# Mutating a nanobody against an Acinetobacter Sel1 repeat protein

The target was a Sel1 repeat family protein from Acinetobacter, possibly a single domain of it. Its binding site spanned several helices and their connecting loops.

Target sequence: MASKQEDASAQNALGIIYLRGLGGDKDLSKGEYYYRLAANKNHENAQLQLALILLNSKKSNNLKEAKEWLEKASLNGNIEAKDKLREIENK

Starting nanobody: QVQLVESGGGSVQAGGSLRLSCAASGKDFSDLIIGWFRQAPGKEREGVAALLSVLGEPYYADSVKGRFTVSLDNAKNTVYLQMNSLKPEDTALYYCAAFLQEPSKTISGSDKEYWGQGTQVTVSA

Folding the sequences together gives this model.
């Protein structure tokens, strides 16, 4: 069995694979699904990517959730997430 | 920095086989997702197969599933695409690509993916 960190890395990679269509057709729903699994396991890139997906939806509940994921990704050292959070908060 | 060198393209008749190679240099591929893409004339580039190097787990487009196999040779730092039962519709320029799993850990956020130059595969009826 892979460790928790290895599982999160694999799930982040599956998010990339499906979102970018690396193994075939793009599947945005599966990409989001795997990013969410990894984000819940504290994977900082997946937290950033999930937040970006949620921001694109423009729903108010999704905006709150996206900000929470950006905060977590920033605490985990993701510089892009920190910059994005600052951008949102200056509005 | 990752450099990718492709080889193994060529011309075959339908039903034939080819094996493409993608040699990676400059980085341990344990951080990489390695994929094969193709682009036929007048069509958009499409994903063919991917390998999640950490787990060795392959992913395939439905159109090639059962006919193509992606594999990794750690000793040669090389990923292969074995293409069997080739069809004319497999004719395309085939690209190897590598994607970082954790791009936030790089100095440059713009260097999240690397592409080879492509190798031509032509399948005649």
């Amino acid at each position: 069995m892979a460790s928790k960190q290895e599982d999160a890395s694999a799930q982040n990679a599956l998010g990339i694979i499906y979102l970018r269509g690396l193994g075939g057709d793009k599947d945005l729903s599966k990409g989001e699904y795997y990013y969410r699994l990894a984000a819940n396991k504290n994977h900082e890139n997946a937290q950033l990517q999930l937040a970006l997906i949620l921001l694109n939806s423009k729903k108010s509940n999704n905006l709150k959730e996206a900000k929470e994921w950006l905060e977590k990704a920033s605490l985990n050292g993701n510089i892009e997430a920190k910059d994005k959070l600052r951008e949102i908060e200056n509005k | 920095q990752v450099q990718l060198v492709e080889s193994g393209g060529g011309s075959v008749q339908a039903g034939g086989s080819l094996r493409l190679s993608c040699a990676a240099s400059g980085k341990d591929f344990s951080d990489l997702i390695i994929g094969w893409f193709r682009q036929a004339p007048g069509k958009e580039r499409e994903g063919v197969a991917a390998l999640l190097s950490v787990l060795g787990e392959p992913y395939y487009a439905d159109s090639v599933k059962g006919r193509f196999t992606v594999s990794l040779d750690n000793a040669k730092n090389t990923v292969y695409l074995q293409m069997n039962s080739l069809k004319p519709e497999d004719t395309a320029l085939y690209y190897c690509a590598a994607f970082l799993q954790e791009p936030s850990k790089t100095i440059s956020g713009s260097d999240k993916e690397y592409w080879g130059q492509g190798t031509q595969v032509t399948v005649s009826a």

Every structure and outcome below came from computational prediction, not measurement. Numbering is sequential along each chain. All mutations were made in the nanobody, each trial building on the best design so far, the parent sequence.

## Trial 1: A50V and F99T

A50 in CDR2 rested against target L22, and F99 in CDR3 against target R20 and L22. Relative to the parent sequence, the mutations were predicted to disfavor complex formation strongly. No reliable pose emerged, though threonine plausibly offered too little surface to replace the ring.

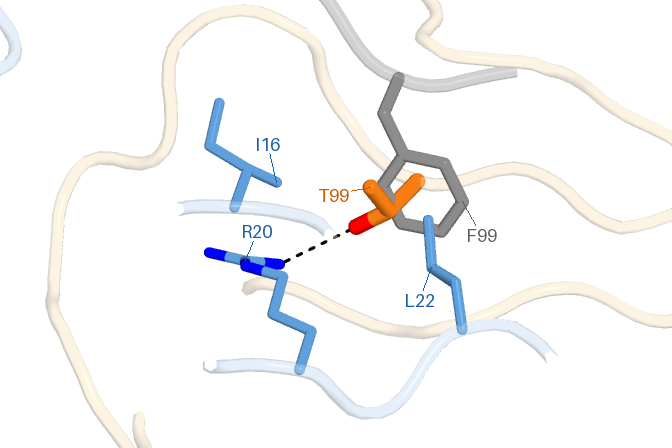
F99T beside target I16, R20 and L22, with the old side chain gray, the new orange and target residues blue. The close-ups each come from a single predicted structure, whose polar contacts are dashed; the text counts only contacts that most of the models share.

## Trial 2: A50G and F99W

The same neighbors of target L22 were mutated. Set against the parent sequence, the variant was indistinguishable in predicted binding. The pose shifted: G50 only grazed target L22, while W99 also reached target I16. The larger ring may have offset the lost methyl group.

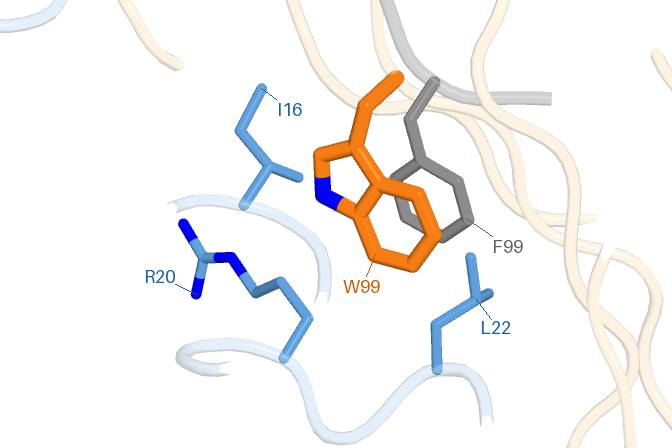
F99W with target I16, R20 and L22.

## Trial 3: P103L and K112N

In CDR3, P103 lay against target N45, and K112 formed a salt bridge with target E80. The mutations appeared to compromise predicted binding. The pose was uncertain, but neutral asparagine could not have preserved the ion pair.

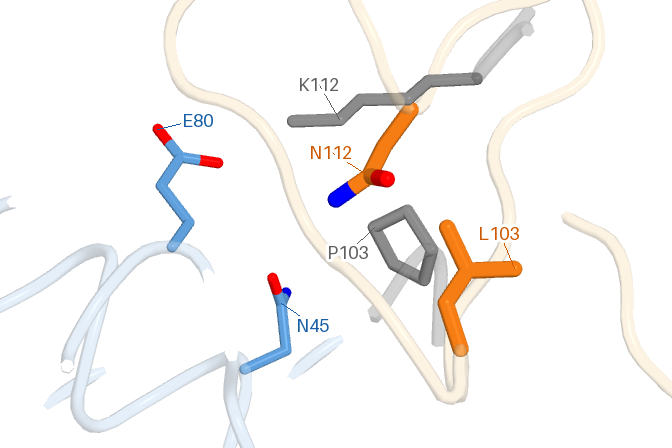
P103L and K112N with target N45 and E80.

## Trial 4: Y59L, Q101Y and P103Q

Y59 in CDR2 contacted target I17. In CDR3, Q101 touched target A13 and made a backbone hydrogen bond to N12, while P103 met target N45. The computed verdict for binding was essentially no change. L59 and Y101 kept those contacts, Y101 adding target S9, while Q103 merely brushed target E44. Proline thus seemed replaceable here.

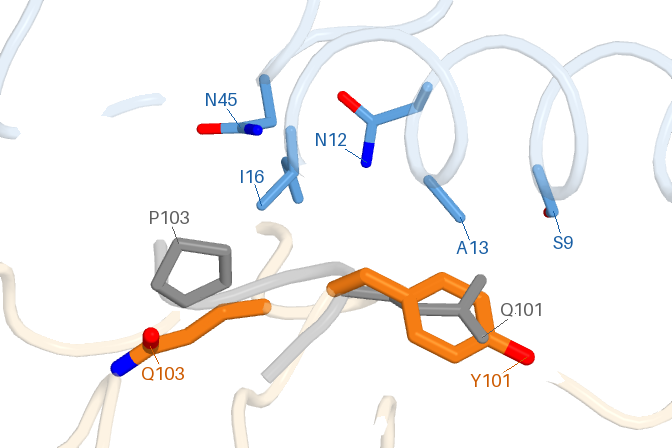
Q101Y and P103Q with target S9, N12, A13 and N45.

## Trial 5: F99S and L100V

F99 covered target R20 and L22, while L100 scarcely reached target I16. With these mutations, predicted binding weakened sharply. No dependable pose resulted; losing the ring was a likelier cause than trimming its peripheral neighbor.

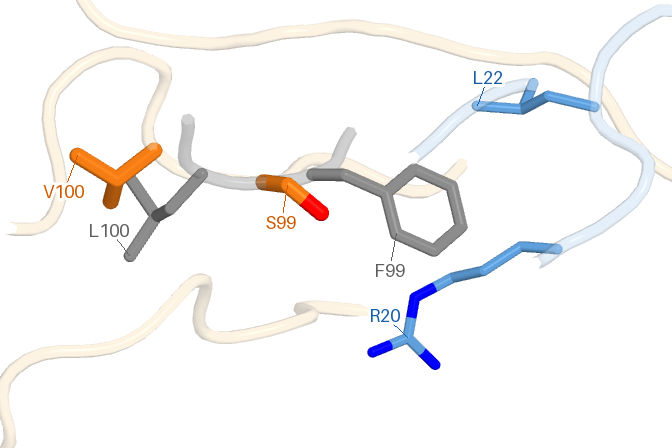
F99S and L100V with target R20 and L22.

## Trial 6: I33L and S104T

I33 in CDR1 sat among target A13, I16, I17 and L22; S104 in CDR3 skimmed target E44 and N78. The variant was expected to engage the target about as tightly as the parent sequence. T104 made no lasting contact, and L33 kept the same partners, suggesting that either isomer suited this nonpolar patch.

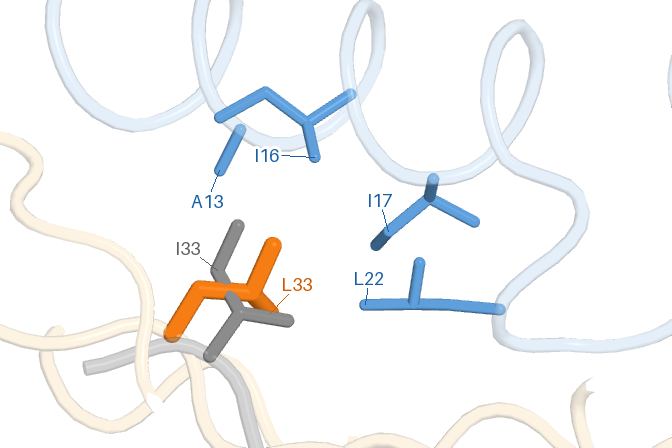
I33L with target A13, I16, I17 and L22.

## Trial 7: A50F and S104A

A50 adjoined target L22, whereas S104 was marginal to the interface. In the model, the pair seemed to disfavor complex formation. The complex could not be placed reliably, so crowding by the new ring remained a conjecture.

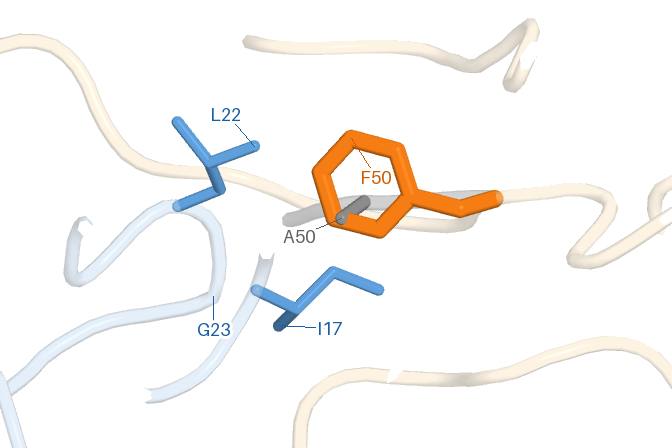
A50F with target I17, L22 and G23.

## Trial 8: I33V and Q101N

Both original residues touched target A13, with I33 also spanning the nonpolar patch and Q101 bonding to target N12. Predicted binding proved superior, and the variant became the parent sequence. V33 retained target A13 and I17, while F99 gained target I16. N101 added hydrogen bonds to target N12 and the backbone of S9 and A13. Its shorter amide probably fitted the helix better, although neither mutation was tested alone.

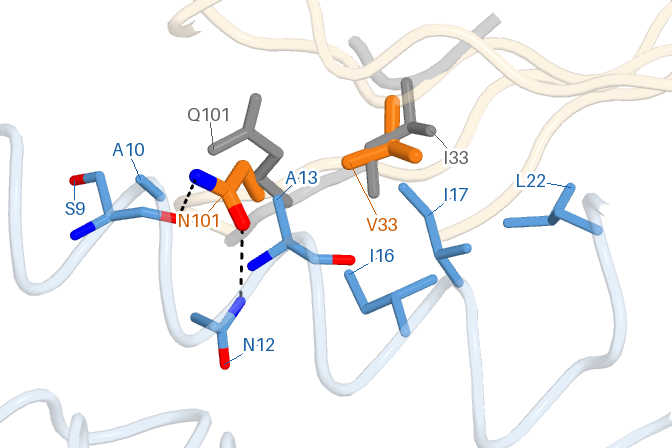
Q101N and I33V with target S9, N12, A13, I16 and I17.

## Trial 9: Y59N, F99L and E102D

Y59 now contacted target L14 and I17, F99 covered target I16, R20 and L22, and E102 in CDR3 hydrogen-bonded to target S9 and H43. The mutations appeared to compromise modelled binding severely. No credible pose formed; lost aromatic surface or aspartate's shorter reach could have contributed.

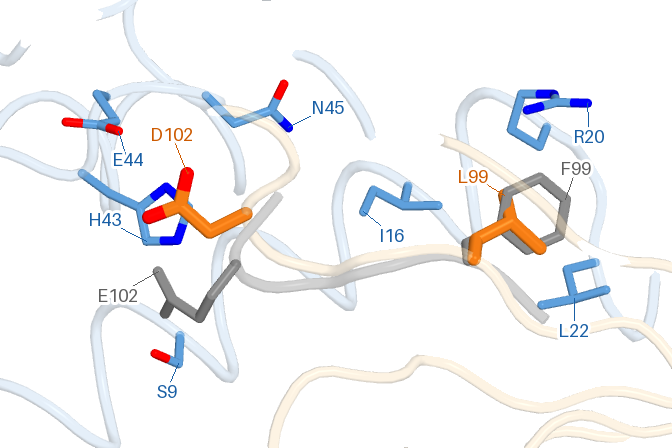
F99L and E102D with target S9, I16, R20, L22 and H43.

## Trial 10: D31T, L52Y and E57I

L52 in CDR2 lay on target A10 and A13; D31 in CDR1 and E57 in CDR2 had no stable target partners. The predicted verdict was improvement, and all three mutations entered the parent sequence. Y52 kept both alanines, T31 and I57 stayed uninvolved, and the nanobody's L55 gained target L14. Broader nonpolar coverage or removal of negative charge may have helped.

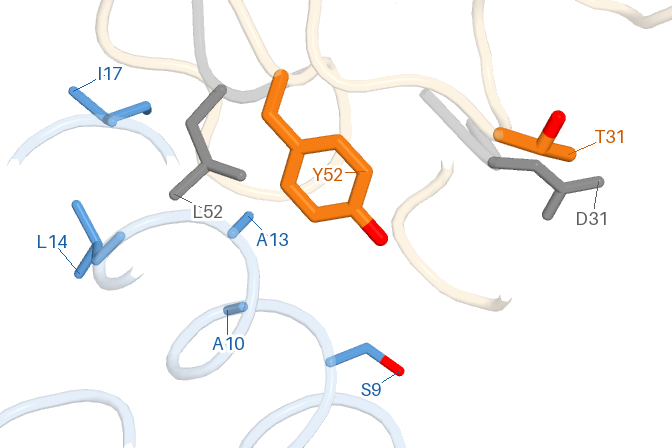
L52Y and D31T with target A10, A13 and L14.

## Trial 11: F99Y and K105R

F99 covered target I16, R20 and L22. K105 in CDR3 lay along target E44 and G77, hydrogen-bonding to the backbone of N76 and I79. With these mutations, computed binding weakened. Y99 kept its partners, but R105 only grazed target E44, and E102 and P103 lost target H43 and N45, respectively. Charge alone seemed insufficient at 105.

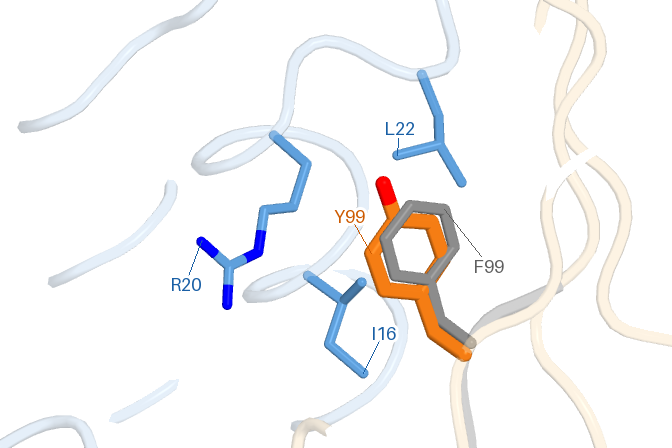
F99Y with target I16, R20 and L22.

## Trial 12: L100Y and K105Q

L100 hardly touched target I16, while K105 reached the loop around target G77. The variant was predicted to engage the target far less tightly than the parent sequence. Y100 remained peripheral, and Q105 kept only target N76 and G77. N101 and E102 also lost hydrogen bonds, suggesting a wider disturbance of CDR3.

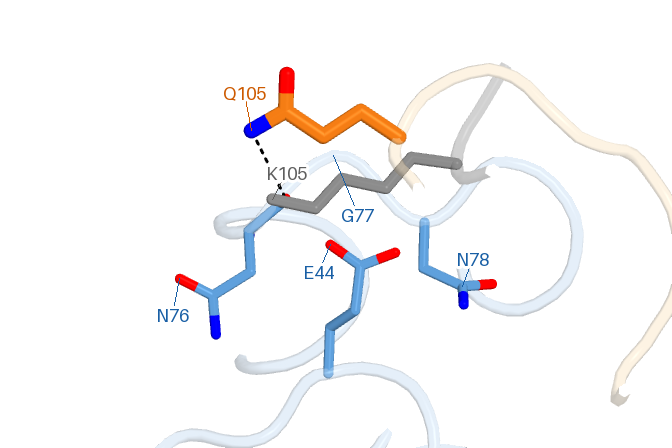
K105Q with target E44, N76, G77 and N78.

## Trial 13: A50S and L55E

In CDR2, A50 now met target I17 and L22, and L55 met target L14. The pair seemed to disfavor complex formation in the prediction. S50 lost target I17, and E55 moved to target A10. Polar groups probably suited this hydrophobic surface poorly.

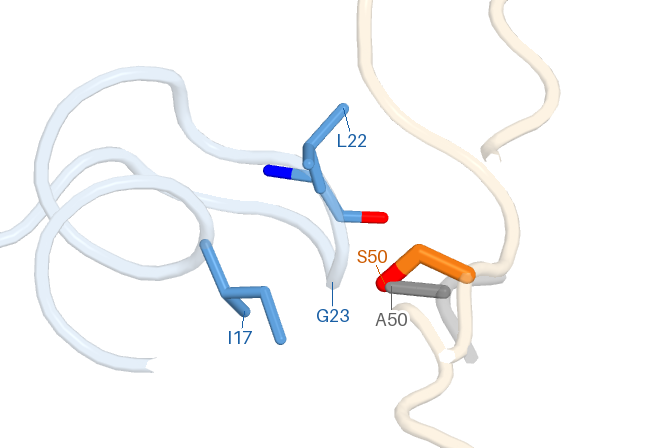
A50S with target I17, L22 and G23.

## Trial 14: G35P, L55I and K112P

G35 in CDR1 brushed target L22, L55 contacted target L14, and K112 paired with target E80. Against the parent sequence, modelled binding was greatly inferior. No trustworthy pose remained; the prolines may have distorted the backbone, besides removing the salt bridge.

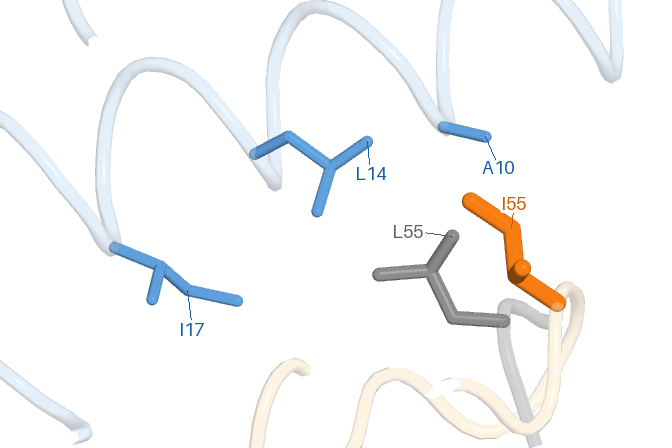
L55I with target A10, L14 and I17.

## Trial 15: E102P and K105H

E102 bonded to target S9 and H43, near the like-charged E44, while K105 held the target's G77 loop. The mutations appeared to compromise predicted binding. P102 made a backbone hydrogen bond to target H43 and touched N45, while H105 moved to target N42. Losing the original contacts apparently outweighed any relief of repulsion.

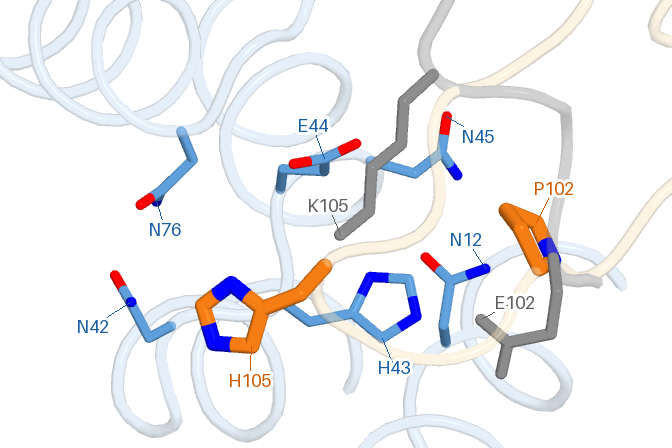
K105H and E102P with target N42, H43, E44, N45 and N76, the old binder overlaid on the new pose.

## Trial 16: Y52F, Y59F and F99M

Y52 covered target A10 and A13, Y59 target L14 and I17, and F99 target I16, R20 and L22. The computed verdict for binding was impairment. Every replacement kept its partners; elsewhere, N101 gained a hydrogen bond to target S9 and K105 lost one with target I79. The contacts offered no clear explanation.

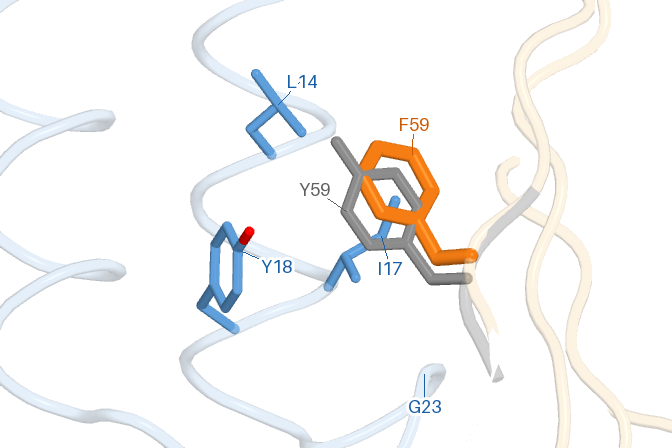
Y59F with target L14, I17, Y18 and G23.

## Trial 17: L55A, P103G and K112L

L55, P103 and K112 contacted target L14, N45 and E80, respectively. With the mutations, predicted binding weakened. The replacements only grazed the target, and E102 lost target S9 and H43. New contacts elsewhere apparently did not compensate for the lost packing and salt bridge.

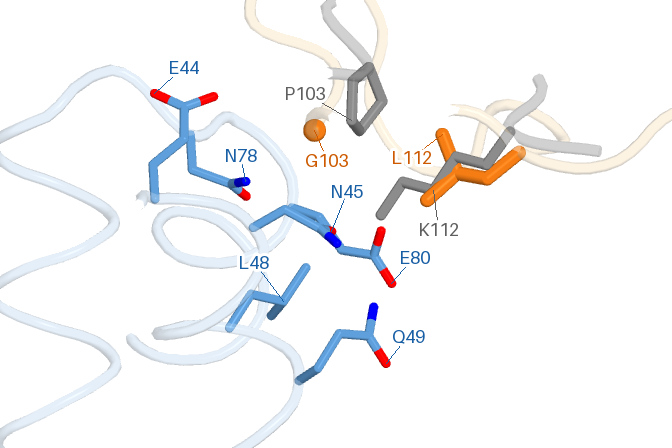
K112L and P103G with target N45, Q49 and E80.

## The final design

The best design came from trial 10 and carried D31T, I33V, L52Y, E57I and Q101N. Its predicted binding was far better than the starting nanobody's, with moderate confidence in the interface.

Final sequence: QVQLVESGGGSVQAGGSLRLSCAASGKDFSTLVIGWFRQAPGKEREGVAALYSVLGIPYYADSVKGRFTVSLDNAKNTVYLQMNSLKPEDTALYYCAAFLNEPSKTISGSDKEYWGQGTQVTVSA

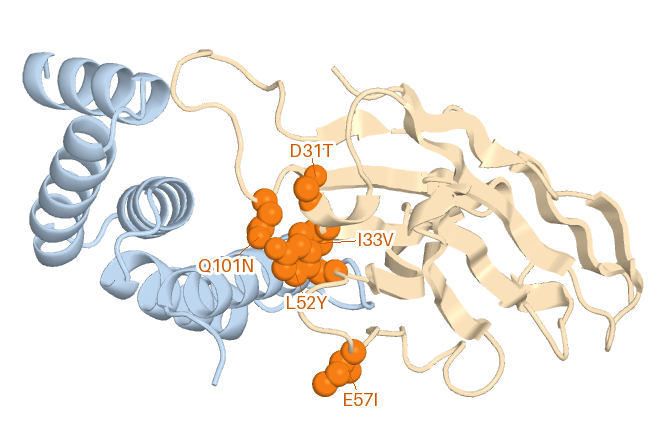
The final complex, target pale blue and nanobody pale orange, with side chains that differ from the start as orange spheres.

## What the target favors

The predictions favored nonpolar coverage of target A10, A13, L14, I16, I17 and L22. On the nanobody, this meant an aliphatic residue at 33, a small one at 50, leucine at 55, tyrosine at 52 and 59, and phenylalanine at 99. Leucine at 59 and tryptophan at 99 were tolerated in combinations. Framework A49 and A61 added backbone hydrogen bonds to target L22 and G23.

CDR3 supplied most of the polar complement: N101 along target S9, N12 and A13, E102 at target S9 and H43, K105 at the target's G77 loop, and S108 at target D83. K112 and E113 formed salt bridges with target E80 and R20, respectively.

Because mutations came in groups, individual effects remained inferences. Even so, the predictions argued against losing the ring at 99, enlarging A50, or replacing L55, E102, K105 or K112.